User: A tryptophan stands out near the N terminus of this target, a histamine N-methyltransferase-like protein from Scleractinia. How does the starting 68-residue minibinder meet it?

Target: MVVLEFDWFPMSFQGYVEQKKGKSVKFDVIHFLHSIYYVDVESALRHCYECELGEKGIIFSFTQDKNSPYVRYGKALSSEGVILSPGSYYSNKEVTDVAKRYGWNYVECPGEGTNGDLSAIFDPLSENGSLLLDFLTQRINTRRTVSKEKLQKILNFWESECTEIDNGRMMISFQTRTVMILKGV

Starting binder: MLKDFEKILKLLDEVFDQIFEEAERFFKDSDSDQVMAEYTIKDDDDGDEFKVLLFIVNPAIQSRQLLR

Modelled complex:
Amino acid sequence: MVVLEFDWFPMSFQGYVEQKKGKSVKFDVIHFLHSIYYVDVESALRHCYECELGEKGIIFSFTQDKNSPYVRYGKALSSEGVILSPGSYYSNKEVTDVAKRYGWNYVECPGEGTNGDLSAIFDPLSENGSLLLDFLTQRINTRRTVSKEKLQKILNFWESECTEIDNGRMMISFQTRTVMILKGV
Amino acid sequence: MLKDFEKILKLLDEVFDQIFEEAERFFKDSDSDQVMAEYTIKDDDDGDEFKVLLFIVNPAIQSRQLLR
């Protein structure tokens, strides 16, 4: 198998669309690798389906699963906090909703998922724990910017999603999902 | 028709690690956290070529935090 050449465009999806305006190279595959969170899902997928794919092709999306603790946190608790991006907690649901709306054929399958060690978020003196907590909550300086009451709710949520293993580590599983939108089936 | 997509999926799976390695090299030299890439996959068995458009975000930011 040979990858012939990469052409790199250091820009957002929307920036690429604007730069490519009026030029037409059609693709067999369009791949969003944990990246759907950074676009307007409906407009991006519609553009890809109508303008970037050839007569046949696949739009391939890897995301968090809608039932992953990360997405469930977003649904339950993030409405009371600062969110770094509008799509921070998007999942396969946002992709399949678009496919259903436009009548596109699609299939889904579970991804491999990831496992994480969340032990550090429960140590208030851990710098790494504070950075990890900010990722989980999609906030800058979560410990300093939320009330003690809200911080405890956040930590309780994540603790309840963990499994304690041998050496007292708090381990969590994040589920992922692949959606493949199929054009020309 | 679905069998044709299965072939494409197998080829994508074979290059997945290489794509991440290339993206990591790119992100070392770039101020951007996001990149679009265009590339071609060749099927060694029959010489077919598939054009791919990829949108990827700097994996070090997300994967470092999740793997701690």

Model: The binder's first helix and first strand gather around that residue, the target's W8. Both binder strands pair with target strands through backbone hydrogen bonds. Every structure and outcome here is computed by prediction, not measured. Edits always name binder residues, and each mutant is compared with the template, the best design so far.

User: Is the V52→R mutant a weaker or stronger partner for the target?

Model: Weaker, by prediction. Arginine still touches the target's V29 from the second strand, but the neighbouring binder K51 loses its backbone hydrogen bond to V29. A long, charged side chain probably suits this nonpolar spot less well than valine, a good strand former.

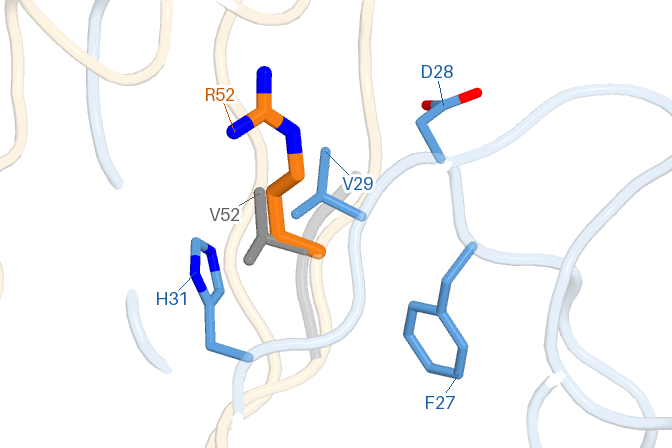
V52→R near the target's V29 and H31, with the old side chain gray, the new one orange and target residues blue. Dashes in these pictures mark polar contacts in a single prediction; the description keeps to bonds found in a majority of the models.

User: Might S63→W be expected to bind the target more poorly?

Model: No; it should bind better. Serine, in the second helix, has no steady target contact, whereas tryptophan reaches the target's Q64, Y70, F135 and F174. Its broad ring plausibly covers an aromatic patch that serine leaves open. This mutant becomes the template.

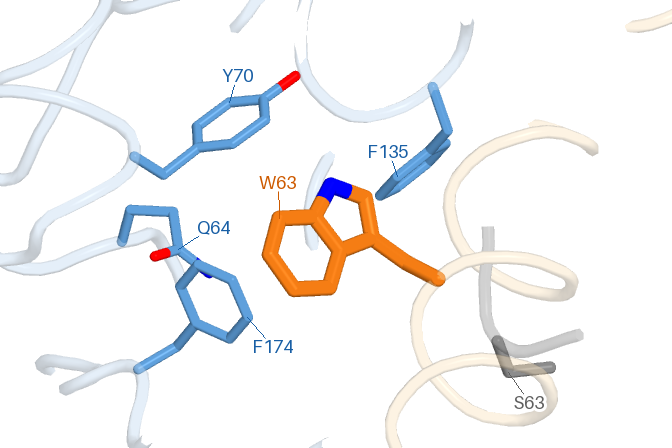
S63→W with the target's Q64, Y70, F135 and F174.

User: What's the verdict on F55→L?

Model: Unfavourable, with weaker binding predicted. Phenylalanine on the second strand sits among the target's S12, F13, F32, S35, Y38 and V39. Leucine gives up S12, Y38 and V39, along with a backbone hydrogen bond to the target's L33. It seems too small to fill the pocket.

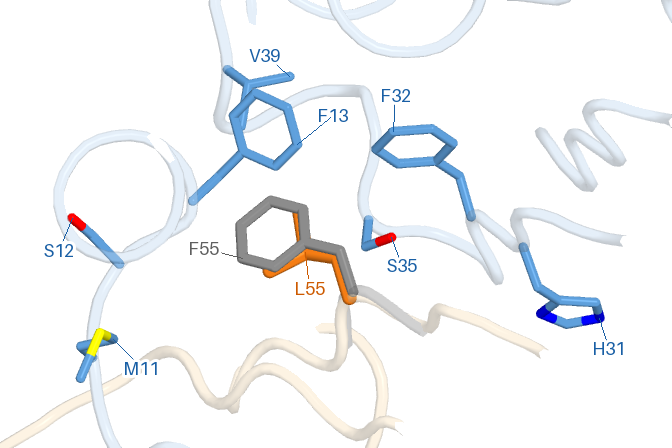
F55→L among the target's F13, F32, S35 and V39.

User: Predict the direction in which E38→V/F50→H/W63→V shifts affinity.

Model: Neither direction; predicted affinity is about unchanged. V38 removes a negative charge beside the target's D7 but loses a hydrogen bond to the target's Y16. H50 adds one to the target's D28, while V63 keeps only the target's F135. Gains may offset losses, but the effects can't be separated. The template stays.

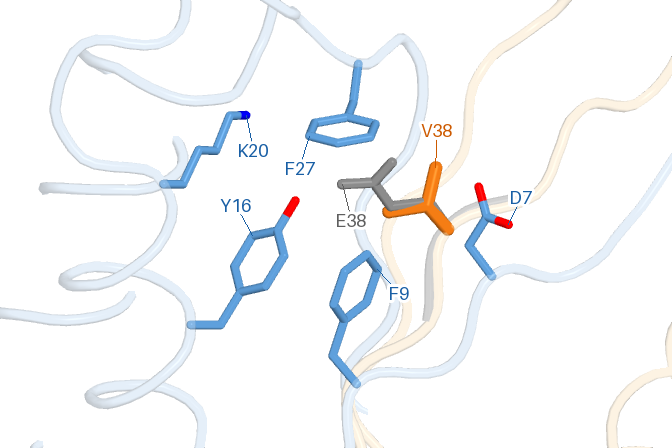
E38→V near the target's D7, F9, Y16 and F27.

User: Does the Y39→R mutant hold on to the target more tightly?

Model: Seemingly not; its modelled grip loosens. Tyrosine on the first strand lies against the target's L4 and F6, and arginine retains only F6. The binder's V15 and Q18 also lose touch with L4. An aromatic ring probably holds this greasy N-terminal stretch better than a charge does.

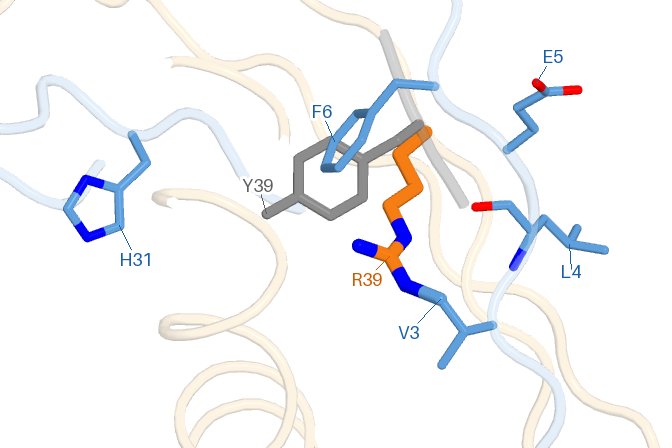
Y39→R beside the target's L4 and F6.

User: Is D44→N/K51→E/L53→Y a weaker or stronger partner?

Model: Weaker, the prediction suggests. N44 stays with the target's M1, E51 keeps lysine's contacts, and Y53 adds the target's F13 and E52. Meanwhile, the binder's L9 and L12 lose the target's F60. Glutamate near the target's D28 could be unwelcome, or tyrosine too bulky, but no edit can be singled out.

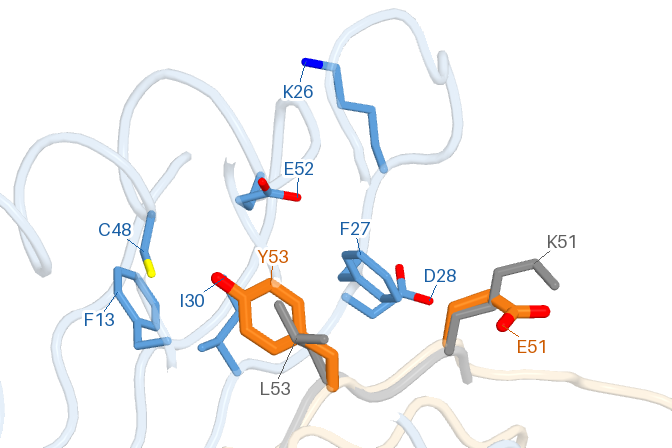
L53→Y and K51→E with the target's F13, F27, D28 and E52.

User: Might I56→M be expected to bind more poorly?

Model: No; binding should be similar. Isoleucine on the second strand rests against the target's L33, while methionine only grazes the target's S35. That contact appears dispensable, though the template keeps isoleucine.

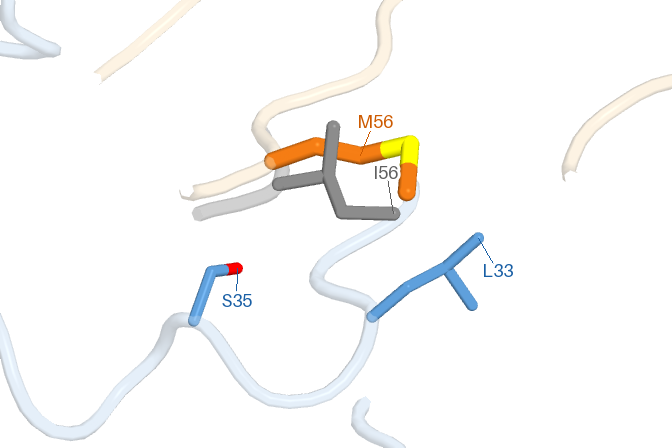
I56→M near the target's L33 and S35.

User: What's the verdict on F5→A/F26→V/D44→L?

Model: Neutral, with predicted binding about unchanged. In the first helix, A5 largely withdraws from the target's I58 and L182, and V26 keeps the target's W8 but loses P10. The loop residue L44 adds the target's V3. Either these two rings matter little or new contacts compensate. The template stays.

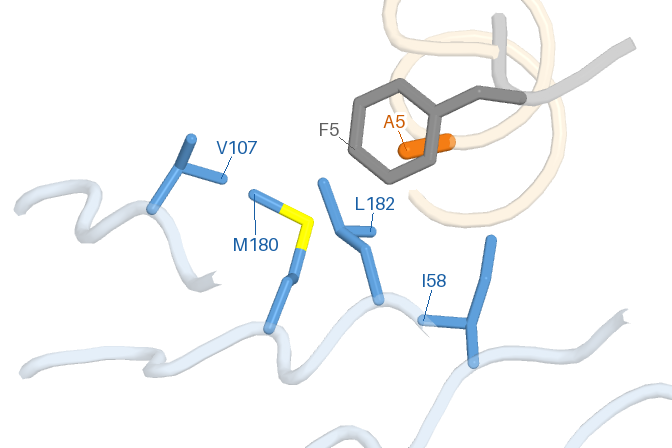
F5→A facing the target's I58, M180 and L182.

User: Predict which way I19→V shifts affinity.

Model: Neither way; affinity is expected to hold steady. Isoleucine in the first helix only brushes the target's F6, H31 and L33, and valine settles against F6. Trimming a lightly engaged side chain seems to matter little, and the edit isn't kept.

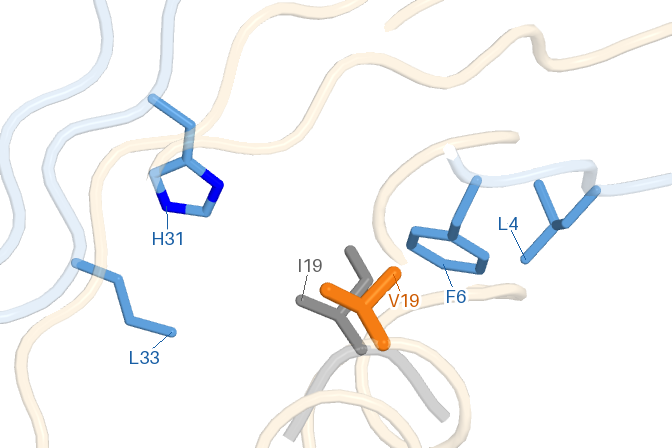
I19→V near the target's F6, H31 and L33.

User: Does the P59→R mutant hold on more tightly?

Model: Yes, according to the prediction. Proline in the second helix hardly reaches the target's Y38 and F135. Arginine lies against both and the target's Q138, and hydrogen-bonds to the target's Y70 and the backbone of F135. Its length and polar tip seem suited to an aromatic patch edged with acceptors. It joins W63 in the template.

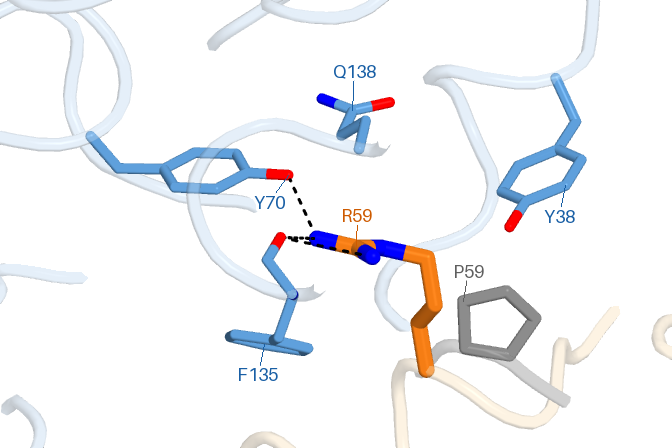
P59→R with the target's Y38, Y70, F135 and Q138.

User: Is E38→Q/K51→R/L66→E a weaker or stronger partner?

Model: Stronger, as modelled. Q38 keeps the hydrogen bond to the target's Y16 and sheds the like-charge pairing with D7, though also a salt bridge to K20. R51 adds the target's V25. E66, in the tail, leaves the target's F135, while the binder's W63 gains the target's T114 and the binder's R64 gains E112. Credit can't be assigned from this mutant alone, and all three edits enter the template.

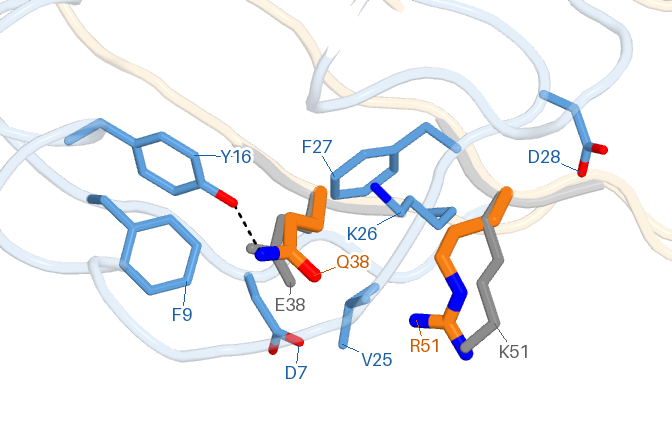
E38→Q and K51→R with the target's D7, Y16, V25 and F27.

User: Might D44→L alone be expected to bind more poorly?

Model: No; similar binding is expected. Aspartate touches the target's M1, and leucine adds a backbone hydrogen bond there plus contact with the target's V3. The chain's tip may be too mobile for these to count. The template keeps D44.

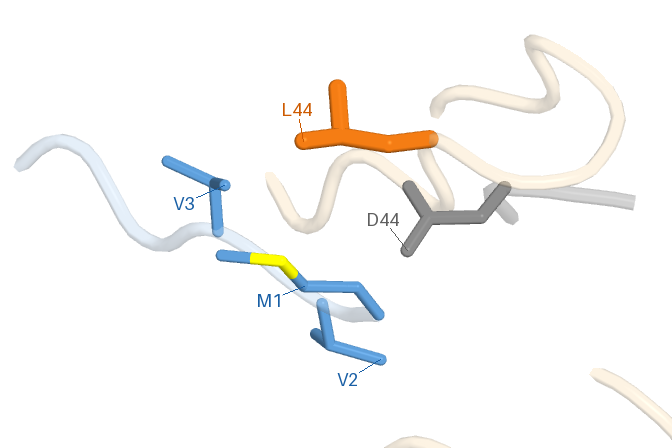
D44→L beside the target's M1, V2 and V3.

User: What's the verdict on V57→I?

Model: Neutral; computed binding hardly changes. Both side chains touch the target's S35 and Y38 from the second strand, and isoleucine also reaches the target's H34. There appears to be room for the extra methyl but little reward, so valine stays.

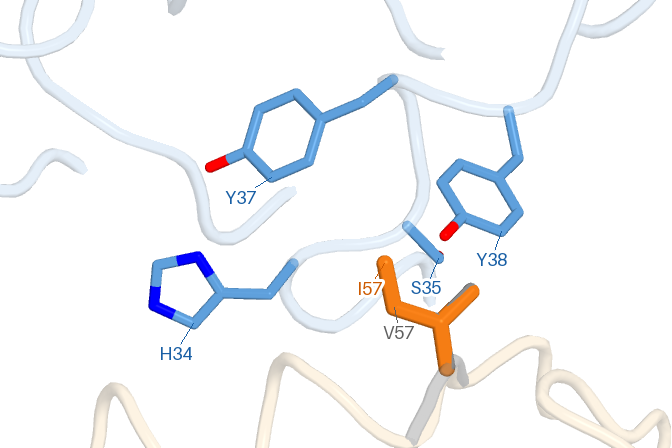
V57→I near the target's H34, S35 and Y38.

User: Predict the direction in which Q18→E shifts affinity.

Model: Neither direction; predicted affinity stays level. Either residue leans from the first helix onto the target's L4. That contact probably relies on the carbon stem they share, leaving the charge unimportant. Q18 remains.

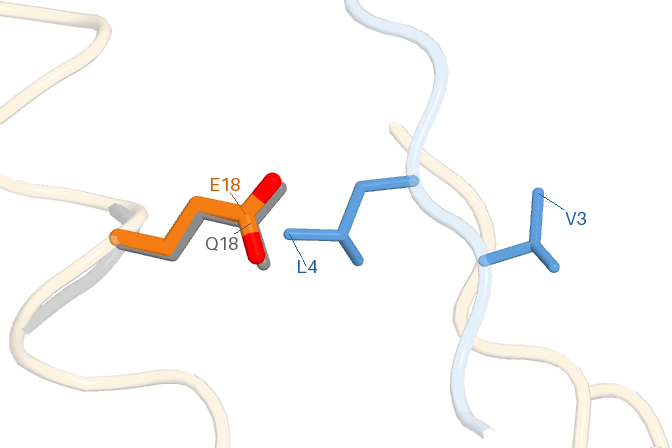
Q18→E beside the target's V3 and L4.

User: Does the reversal Q38→E hold on more tightly?

Model: Seemingly not; its modelled grip stays similar. Glutamate again puts a negative charge near the target's D7 and keeps the hydrogen bond to the target's Y16. This suggests the earlier three-edit gain owes more to K51→R, L66→E or both. The template keeps Q38.

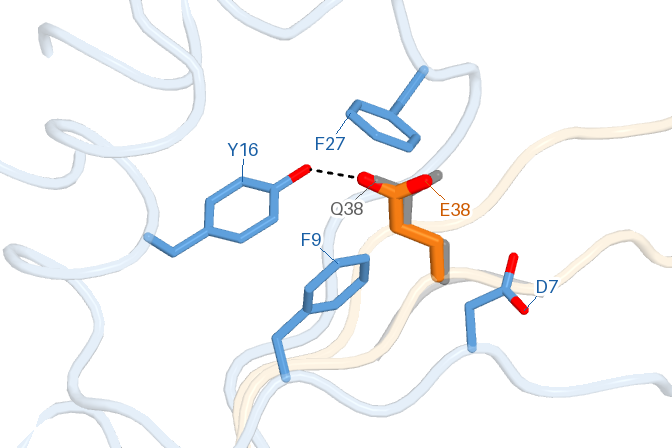
Q38→E with the target's D7, F9, Y16 and F27.

User: Is F55→Y/Q62→H/W63→S a weaker or stronger partner?

Model: Far weaker, by prediction. Y55 keeps most of phenylalanine's contacts but loses the target's Y38, and H62 trades the target's F135 for Y38. S63 abandons tryptophan's whole site, including the target's Y70, F135 and F174 and hydrogen bonds to Y37 and T114. That loss plausibly contributes, given the gain from S63→W alone. Still, the mutant containing V63 holds level, and a hydroxyl in the pocket around position 55 may also be costly.

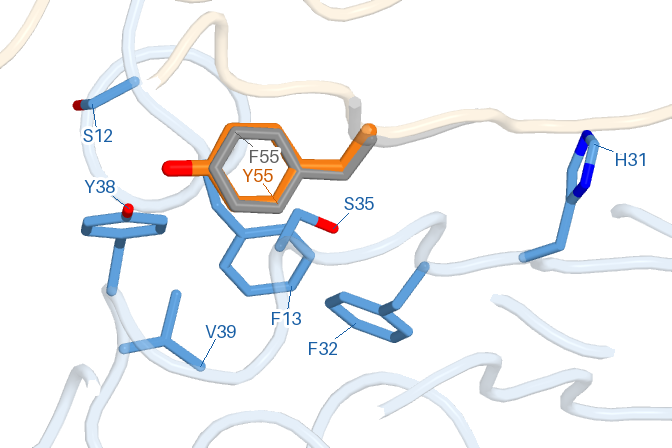
F55→Y among the target's F13, F32, S35 and Y38.

User: Might D4→L be expected to bind more poorly?

Model: No; binding should be much the same. Aspartate, early in the first helix, touches the target's terminal V185, whereas leucine only skims the target's K56. This position looks peripheral, and the edit isn't kept.

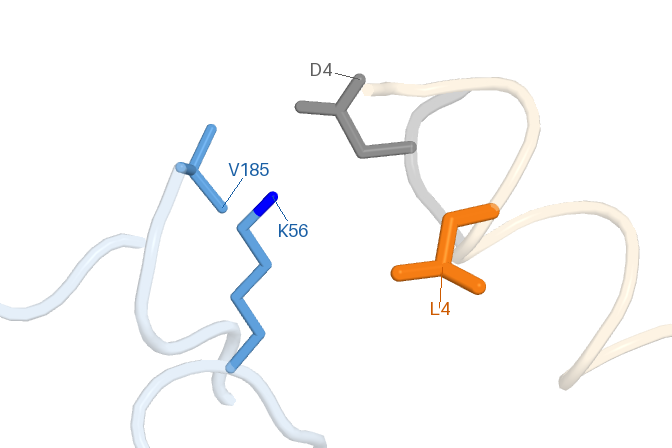
D4→L near the target's K56 and V185.

User: Which design comes out best overall?

Model: The template carrying E38→Q/K51→R/P59→R/S63→W/L66→E. It is predicted to bind far better than the start, with a confidently modelled interface.

Final binder: MLKDFEKILKLLDEVFDQIFEEAERFFKDSDSDQVMAQYTIKDDDDGDEFRVLLFIVNRAIQWRQELR

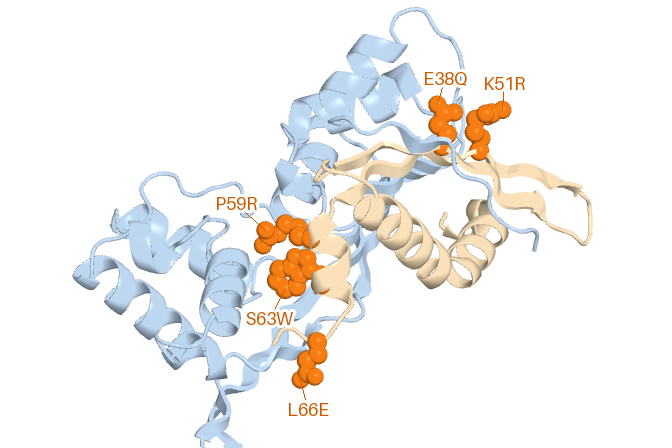
The final complex, with the target pale blue, the binder pale orange and side chains that differ from the start as orange spheres.

User: So what does this target want from a binder?

Model: The predictions favor two strands paired with the target's backbone, along D7 to F9 and D28 to L33. On those strands they favor phenylalanine at binder position 55, filling the pocket by the target's F13 and F32, tyrosine at 39 against the target's L4 and F6, and a compact nonpolar residue such as valine at 52.

In the second helix, they favor long or broad side chains that reach the target's aromatic patch around Y70, F135 and F174: arginine at 59 for packing and hydrogen bonds, and tryptophan at 63 for coverage. R51 and E66 are favored as a pair, their separate worth unknown.

Binder positions 4, 18, 19, 38, 44, 56 and 57 tolerate the single swaps tried, without predicted gain. The predictions argue against arginine at 39 or 52, shrinking F55 to leucine, and changes that disturb both the pocket around position 55 and the patch around position 63.